# Fitting a helical minibinder to ribosomal protein uS8

A phenylalanine on a loop marks one end of the binding site on archaeal uS8, a protein of the small ribosomal subunit. A pair of strand glutamates marks the other.

The target sequence is: MQFDPLSDAFVRIFNAEQAGHYEVTVSPASKLLGNMLSIMQVSGYVGEYQQVEDGRGGSFRVELIGAINRCGVIKPRHSVRRTDFDKWESRYLPAQDFGLLILTTNQGIMNHHDAKKERVGGRLLAYIF

The 63-residue starting binder is: GLTPEEFRERMRRIRRRFRELRRRFRKMKRKTPESFRRLMEKQERIYEEYLRVREELERKRAQ

Computed backbone of the complex, before any changes:
């Protein structure tokens, strides 16, 4: 029984990367998941991804390139003040400049580097390194 | 040009380089900001090669 589709998707991505698979399919293809995959792709953690229609919510087929050391969702979705990113980086990432936190903000879904530049806070969604 | 077989072979090489980098990350004895910075720089260079391979594949398909 599935409680959290985003958590399930990140577990599937991590497991497939660890197994050395060249791709993984995750579902459902929500806008949230798509936005997160876009950030992961732009940041160099996954390759190309495509939405595949299955007559329902769809799926994403994601190319794995071997760049992920670890990833997962963050529960609960902690509130992060715009001045407090260093605390959360040290909790989830091995170093300040290694890896990403992904968060939702009033300006959209973004990584923590962009959130610092925009000087916005938000709620944590995931980490990847 | 880049055939599907050539693409797969180039991708195997890229994945091997990333796996080697991940092994180095796990076996790192001194985890300093500079050592992480060096790992990140290598990771970026490998990903740039991936983008070049992808661009070459996309150019071939558009012809």
């Amino acid at each position: 029984m599935q409680f959290d589709p985003l958590s399930d998707a990140f577990v599937r991505i991590f497991n497939a990367e660890q197994a050395g698979h060249y791709e993984v399919t995750v579902s459902p293809a929500s806008k949230l998941l798509g936005n997160m995959l876009s950030i992961m792709q732009v940041s160099g953690y996954v390759g190309e991804y495509q939405q595949v229609e299955d007559g329902r919510g769809g799926s994403f087929r994601v190319e794995l390139i071997g760049a992920i050391n670890r990833c997962g969702v963050i529960k609960p979705r902690h509130s992060v003040r715009r001045t407090d990113f260093d605390k959360w980086e040290s909790r989830y990432l091995p170093a300040q400049d290694f890896g990403l936190l992904i968060l939702t903000t009033n300006q959209g879904i973004m990584n923590h580097h962009d959130a610092k530049k925009e000087r916005v806070g938000g709620r944590l969604l995931a980490y990847i390194f | 040009g880049l055939t599907p077989e050539e693409f797969r072979e180039r991708m195997r090489r890229i994945r091997r380089r990333f796996r080697e980098l991940r092994r180095r990350f796990r076996k790192m004895k001194r985890k300093t900001p500079e050592s992480f910075r060096r790992l990140m720089e290598k990771q970026e260079r490998i990903y740039e090669e991936y983008l070049r391979v992808r661009e070459e594949l996309e150019r071939k398909r558009a012809q």

Every structure and every effect on binding here is a computational prediction, not a measurement. Two binder helices face the target, and each variant mutates the best design so far, beginning with the starting binder.

## The face of the first helix

Is the variant with p.Phe18Gln and p.Leu39Ile worse at binding than the starting design? No, they are predicted to be comparable, and the starting design stays. Binder Gln18 keeps the phenylalanine's contacts with target Gly66 and Ala67 but loses Ile65, while binder Ile39 sits more firmly against target Phe98 than leucine does. The two effects may be small, or may cancel.

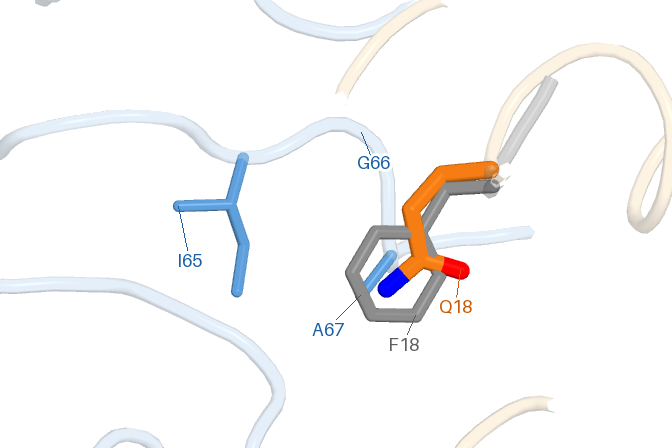
The p.Phe18Gln mutation, with the old side chain gray, the new one orange, and target Ile65, Gly66 and Ala67 blue. Here and below, any dashes link polar atoms that lie close in one sampled model; the text goes by what most predictions agree on, which may be fewer bonds.

Are p.Phe7Arg and p.Phe25Leu worth making? Probably not; binding is predicted to fall sharply. Binder Phe7 only grazes target Glu63, but binder Phe25 nestles among target Asn69, Pro94, Phe98 and Phe129. Leucine may fill that space poorly, though the variant cannot be placed reliably enough to tell.

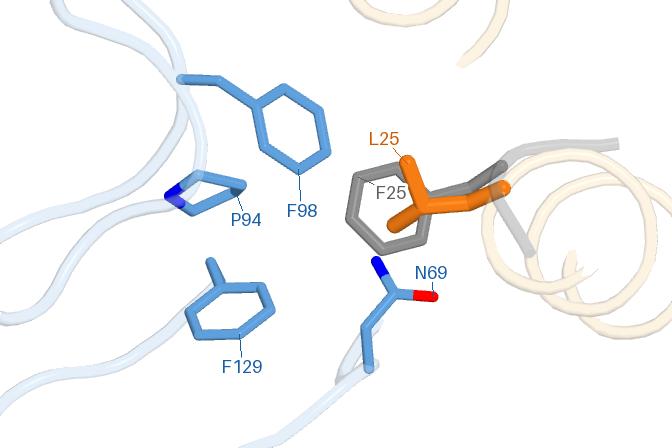
The p.Phe25Leu mutation among target Asn69, Pro94, Phe98 and Phe129.

Would p.Met11Ile with p.Arg22Glu count as affinity maturation? No, predicted affinity erodes badly, and the binder's position becomes uncertain. Binder Met11 only brushes the target, whereas Arg22 hydrogen-bonds to the backbone of target Gly66 and Ile68. Glutamate cannot donate such bonds, making it the likelier cause.

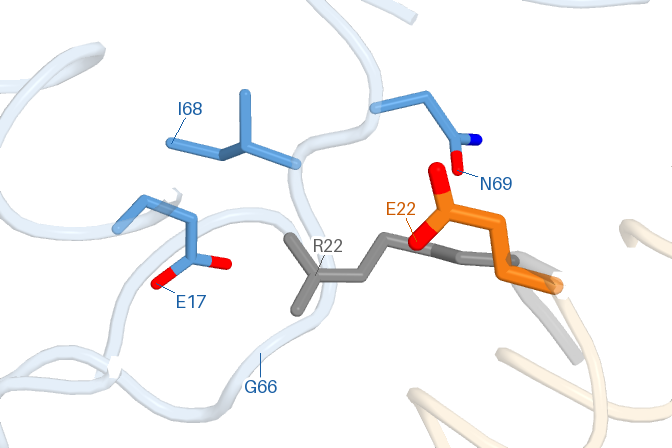
The p.Arg22Glu mutation near target Glu17, Gly66, Ile68 and Asn69.

If a variant with p.Arg15Gln and p.Phe18Tyr were built, would it beat the best design so far? Probably not; it is expected to fall far short, with no dependable bound arrangement. Binder Arg15 lies against target Tyr22 and Ile65, forms a salt bridge with Glu63 and hydrogen-bonds to the Leu64 backbone. Glutamine lacks its charge and reach, and the added hydroxyl at binder position 18 may also fit poorly.

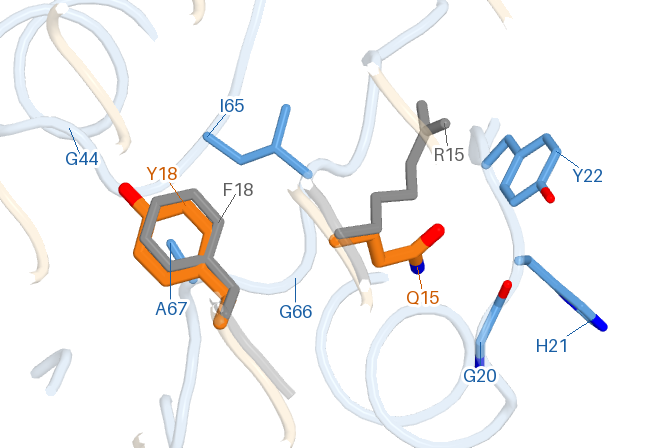
The p.Arg15Gln and p.Phe18Tyr mutations, laid onto the earlier pose, by target Tyr22, Ile65, Gly66 and Ala67.

If we swap in p.Phe7Met, p.Arg15Leu and p.Gln43Val, does the binder hold on any differently? Yes, its modelled hold is far weaker and its placement unclear. Binder Phe7 and Gln43 make only glancing contacts, so suspicion falls on Leu15, whose hydrocarbon side chain cannot pair with target Glu63.

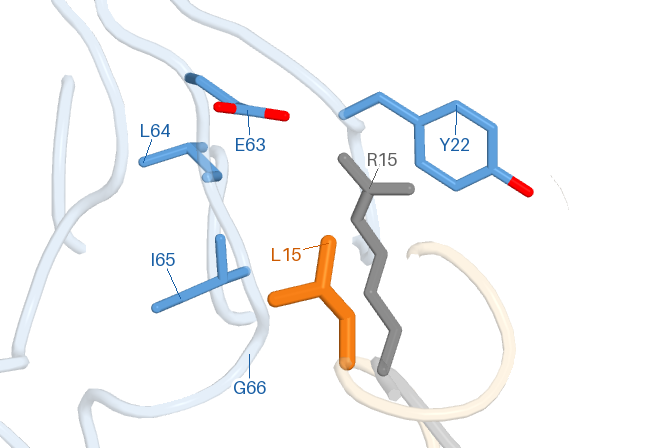
The p.Arg15Leu mutation, overlaid on the earlier pose, near target Tyr22, Glu63, Leu64 and Ile65.

## The acidic strands and central loops

Will the target be bound less tightly after p.Phe25Val and p.Arg54Tyr? Yes, far less tightly in the prediction, which gives no trustworthy complex. Valine is much smaller than the ring of binder Phe25, and tyrosine cannot replace the salt bridge from binder Arg54 to target Glu63. Either loss could be responsible.

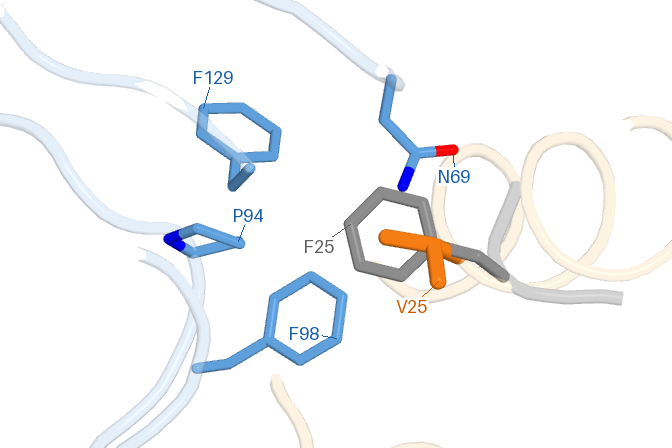
The p.Phe25Val mutation beside target Asn69, Pro94, Phe98 and Phe129.

Is the variant with p.Gln43Lys and p.Arg54Ile worse at binding than the best design so far? Yes, it is predicted to be far worse, and its docking is unresolved. Binder Gln43 only skims target Tyr45, Ala67 and Phe98, so it has little to lose. Removing binder Arg54 from beside target Glu48 and Glu63 is a plausible cause, though the lysine may contribute.

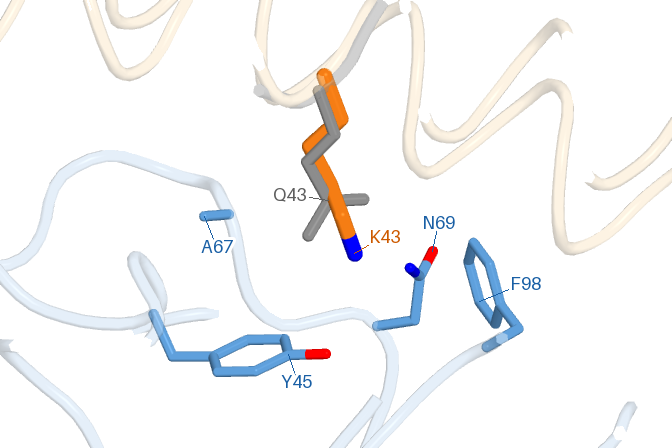
The p.Gln43Lys mutation, laid onto the earlier pose, near target Tyr45, Ala67, Asn69 and Phe98.

Is it worth combining p.Pro33Arg, p.Met40Asp and p.Gln43Arg? Probably, yes; a large gain in binding is predicted, and all three are carried forward. Where glutamine hardly reaches, binder Arg43 rests against target Tyr45 and Ala67 and hydrogen-bonds to the backbone of Ser43 and Gly44. Binder Asp40 keeps methionine's contact with target Phe98, and binder Arg33 adds a faint touch on target Gln96. The length and hydrogen-bond donors of Arg43 offer the clearest explanation, but no variant isolates it.

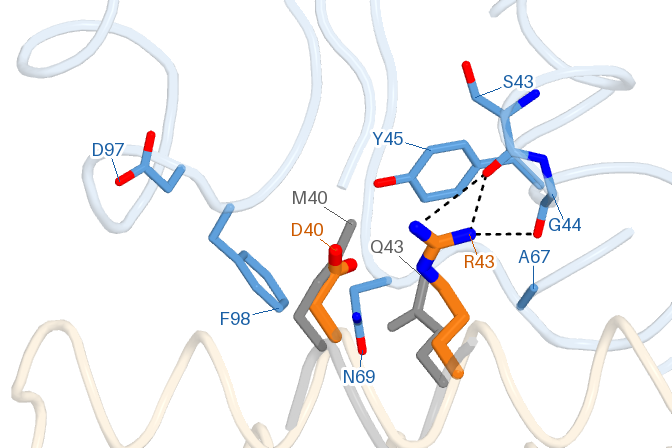
The p.Gln43Arg and p.Met40Asp mutations with target Ser43, Gly44, Tyr45, Ala67 and Phe98.

Would p.Arg22Lys, p.Asp40Ile and p.Arg43Gln together mature affinity? No, computed affinity drops steeply. Binder Lys22 gains a salt bridge to target Glu17 and bonds to the backbone of Gly66 and Ile68, while binder Ile40 still meets target Phe98. Binder Gln43, however, gives up arginine's backbone bonds, which may outweigh those gains.

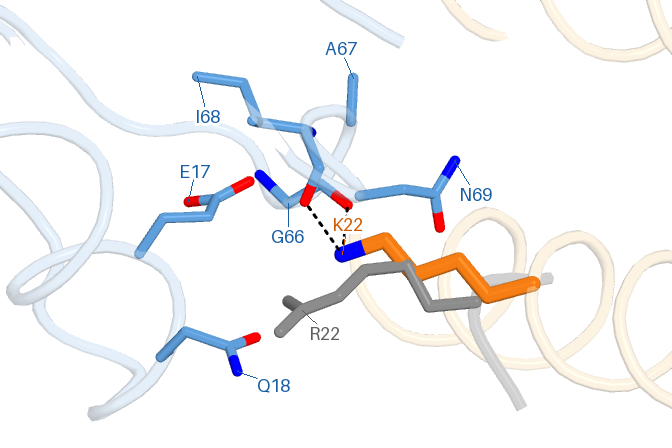
The p.Arg22Lys mutation near target Glu17, Gly66, Ile68 and Asn69.

## Around the target's Phe98 loop

Assuming a variant with p.Phe36Ser and p.Leu39Met were built, would it outdo the best design so far? Probably not; it is predicted to trail by a wide margin. Binder Phe36 covers target Pro94, Ala95 and Phe98, a nonpolar patch that small, polar serine scarcely reaches. Binder Met39, like leucine, only grazes the target. The binder also shifts, losing its Arg15 salt bridge and its Arg43 contact with target Ala67, which suggests that packing here steadies the wider interface.

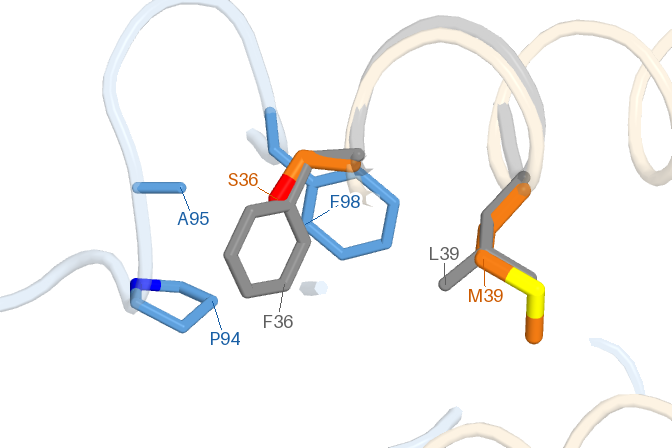
The p.Phe36Ser and p.Leu39Met mutations opposite target Pro94, Ala95 and Phe98.

Does the binder's grip change with p.Phe25Asn, p.Arg26Ser and p.Arg37Ala? Yes, it is predicted to loosen greatly. Binder Asn25 trades the ring's broad packing for a hydrogen bond to target Asn69, probably a poor exchange. Binder position 26 has no stable contact either way, but Ala37 loses a salt bridge to target Asp97, and binder Arg43 slips off target Ala67.

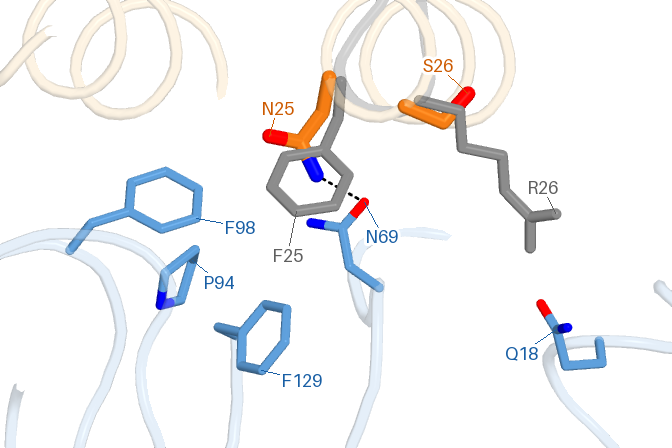
The p.Phe25Asn and p.Arg26Ser mutations near target Asn69, Pro94, Phe98 and Phe129.

Will p.Phe25Lys and p.Tyr47Gln leave the target less tightly bound? Yes, modelled binding is far weaker, with no settled geometry. Lysine brings a charge to a largely nonpolar pocket. Binder Tyr47 lies over target Gly44 and Ile65 and bonds to the backbone of Gln41 and Val46, a span that glutamine probably cannot match.

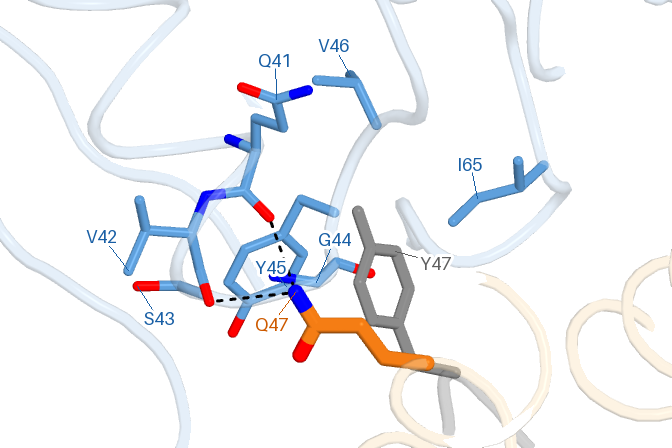
The p.Tyr47Gln mutation beside target Gln41, Gly44, Val46 and Ile65.

Does the variant with p.Arg33Lys and p.Leu39Ile bind worse than the best design so far? Yes, far worse by prediction, and it cannot be positioned with confidence. Both mutations are conservative, and binder Arg33 and Leu39 only brush target Gln96 and Phe98, respectively. The contacts do not explain this result.

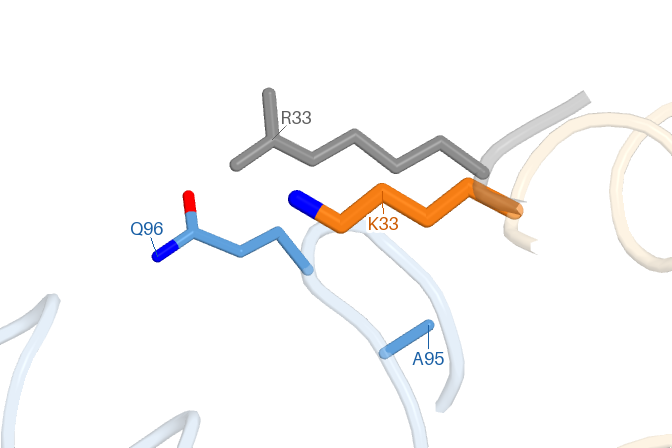
The p.Arg33Lys mutation, overlaid on the earlier pose, by target Ala95 and Gln96.

## The second helix and its neighbours

Are p.Glu44Leu and p.Glu58Arg worth adopting? Probably, yes; binding is predicted to improve, and both are carried forward. Neither original glutamate contacts the target steadily. Binder Leu44 just reaches target Ser43, binder Arg58 makes no lasting contact, and binder Arg43 gains a hydrogen bond to target Tyr45. Shedding negative charge may suit this acidic site, though the direct contacts explain little.

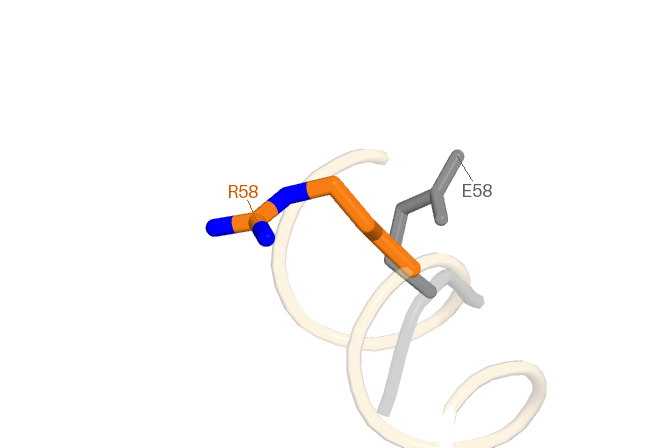
The p.Glu58Arg mutation, with no target residue close enough to be drawn.

Would p.Leu39Lys with p.Asp40Glu be an affinity-maturing step? No, predicted affinity stays about flat, and neither is kept. Binder Leu39 now leans on target Phe98, and lysine loosens that contact. The longer binder Glu40 stays against that ring and adds a bond to the target's Gly99 backbone, while binder Arg33 settles onto target Gln96. Gains and losses may balance.

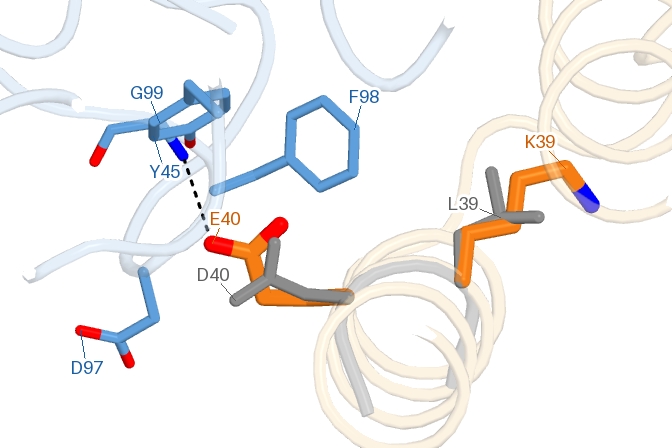
The p.Asp40Glu and p.Leu39Lys mutations near target Tyr45, Asp97, Phe98 and Gly99.

If built, would a variant with p.Arg15Tyr, p.Leu39Ile and p.Arg43Glu beat the best design so far? Probably not; it is expected to bind far worse, and no reliable complex emerges. Besides reshaping a contact with target Phe98, it removes two well-connected arginines. Tyrosine cannot form a salt bridge with target Glu63, and glutamate would probably repel the backbone oxygens of target Ser43 and Gly44.

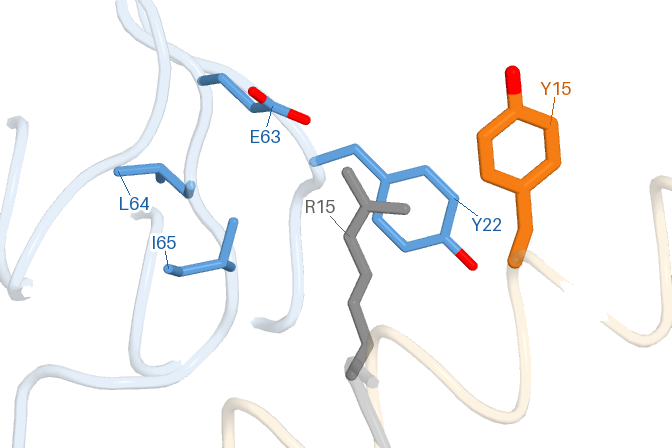
The p.Arg15Tyr mutation, laid onto the earlier pose, beside target Tyr22, Glu63, Leu64 and Ile65.

If we introduce p.Phe18Leu, p.Leu39Phe and p.Arg43Gln, is the target held any differently? Yes, the predicted hold weakens greatly, leaving the binder's orientation in doubt. Losing the hydrogen bonds of binder Arg43 is a likely factor, although removing a ring beside target Ile65 or adding one beside target Phe98 could also matter.

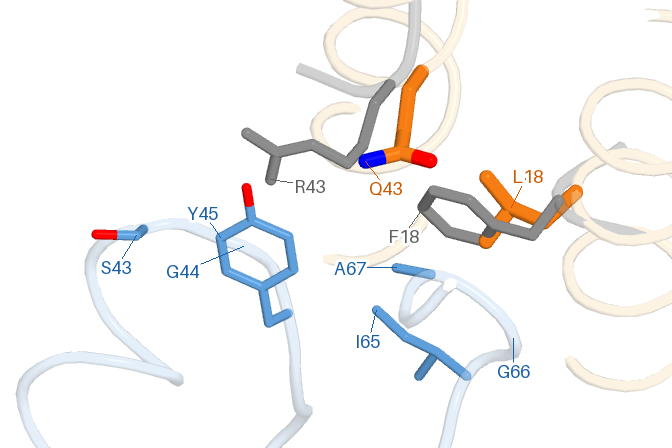
The p.Phe18Leu and p.Arg43Gln mutations with target Ser43 to Tyr45 and Ile65 to Ala67.

Will binding be less tight after p.Phe25Tyr, p.Phe36Leu and p.Asp40Glu? No, it is predicted to be about equally tight, and the best design so far stays. Binder Tyr25 and Leu36 keep the phenylalanines' packing partners, presumably because one remains aromatic and the other hydrophobic. Binder Glu40 adds a hydrogen bond to target Tyr45, and binder Arg22 and Arg33 gain contact with target Ile68 and Gln96, respectively, without net benefit.

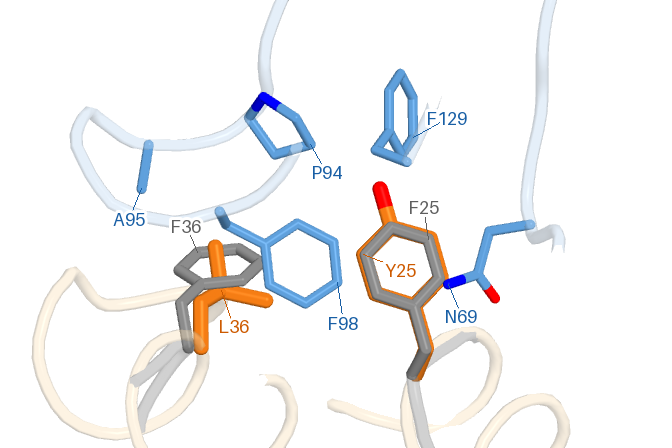
The p.Phe25Tyr and p.Phe36Leu mutations among target Asn69, Pro94, Ala95, Phe98 and Phe129.

## The whole interface

The best design overall carries p.Pro33Arg, p.Met40Asp, p.Gln43Arg, p.Glu44Leu and p.Glu58Arg. Its interface is modelled with confidence, and it is predicted to bind far better than the starting design.

Its sequence is: GLTPEEFRERMRRIRRRFRELRRRFRKMKRKTRESFRRLDEKRLRIYEEYLRVREELRRKRAQ

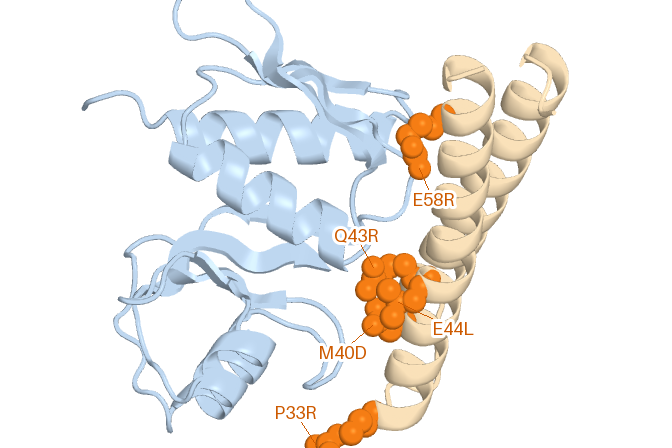
The final complex, with the target pale blue, the binder pale orange and side chains that differ from the start as orange spheres.

What does this target want from a binder? Around the target's Phe98 loop, the predictions favor an aromatic ring at binder position 25 and a sizeable hydrophobic side chain at 36. Across the central loops, they favor long hydrogen-bond donors that reach the target backbone, namely binder Arg22, Arg43 and Tyr47. At the acidic strands, they favor binder Arg15 and Arg54, both paired with target Glu63 and the latter also with Glu48. Binder Tyr50 hydrogen-bonds there too, though no variant tests it.

Binder positions 18 and 40 appear more flexible, accepting glutamine and glutamate, respectively, in the combinations tried. Because every variant combines mutations, each preference is an inference. Taken together, the predictions argue against small or charged side chains at binder position 25, a small polar one at 36, glutamate at 22 or 43, and giving up arginine at 15, 43 or 54.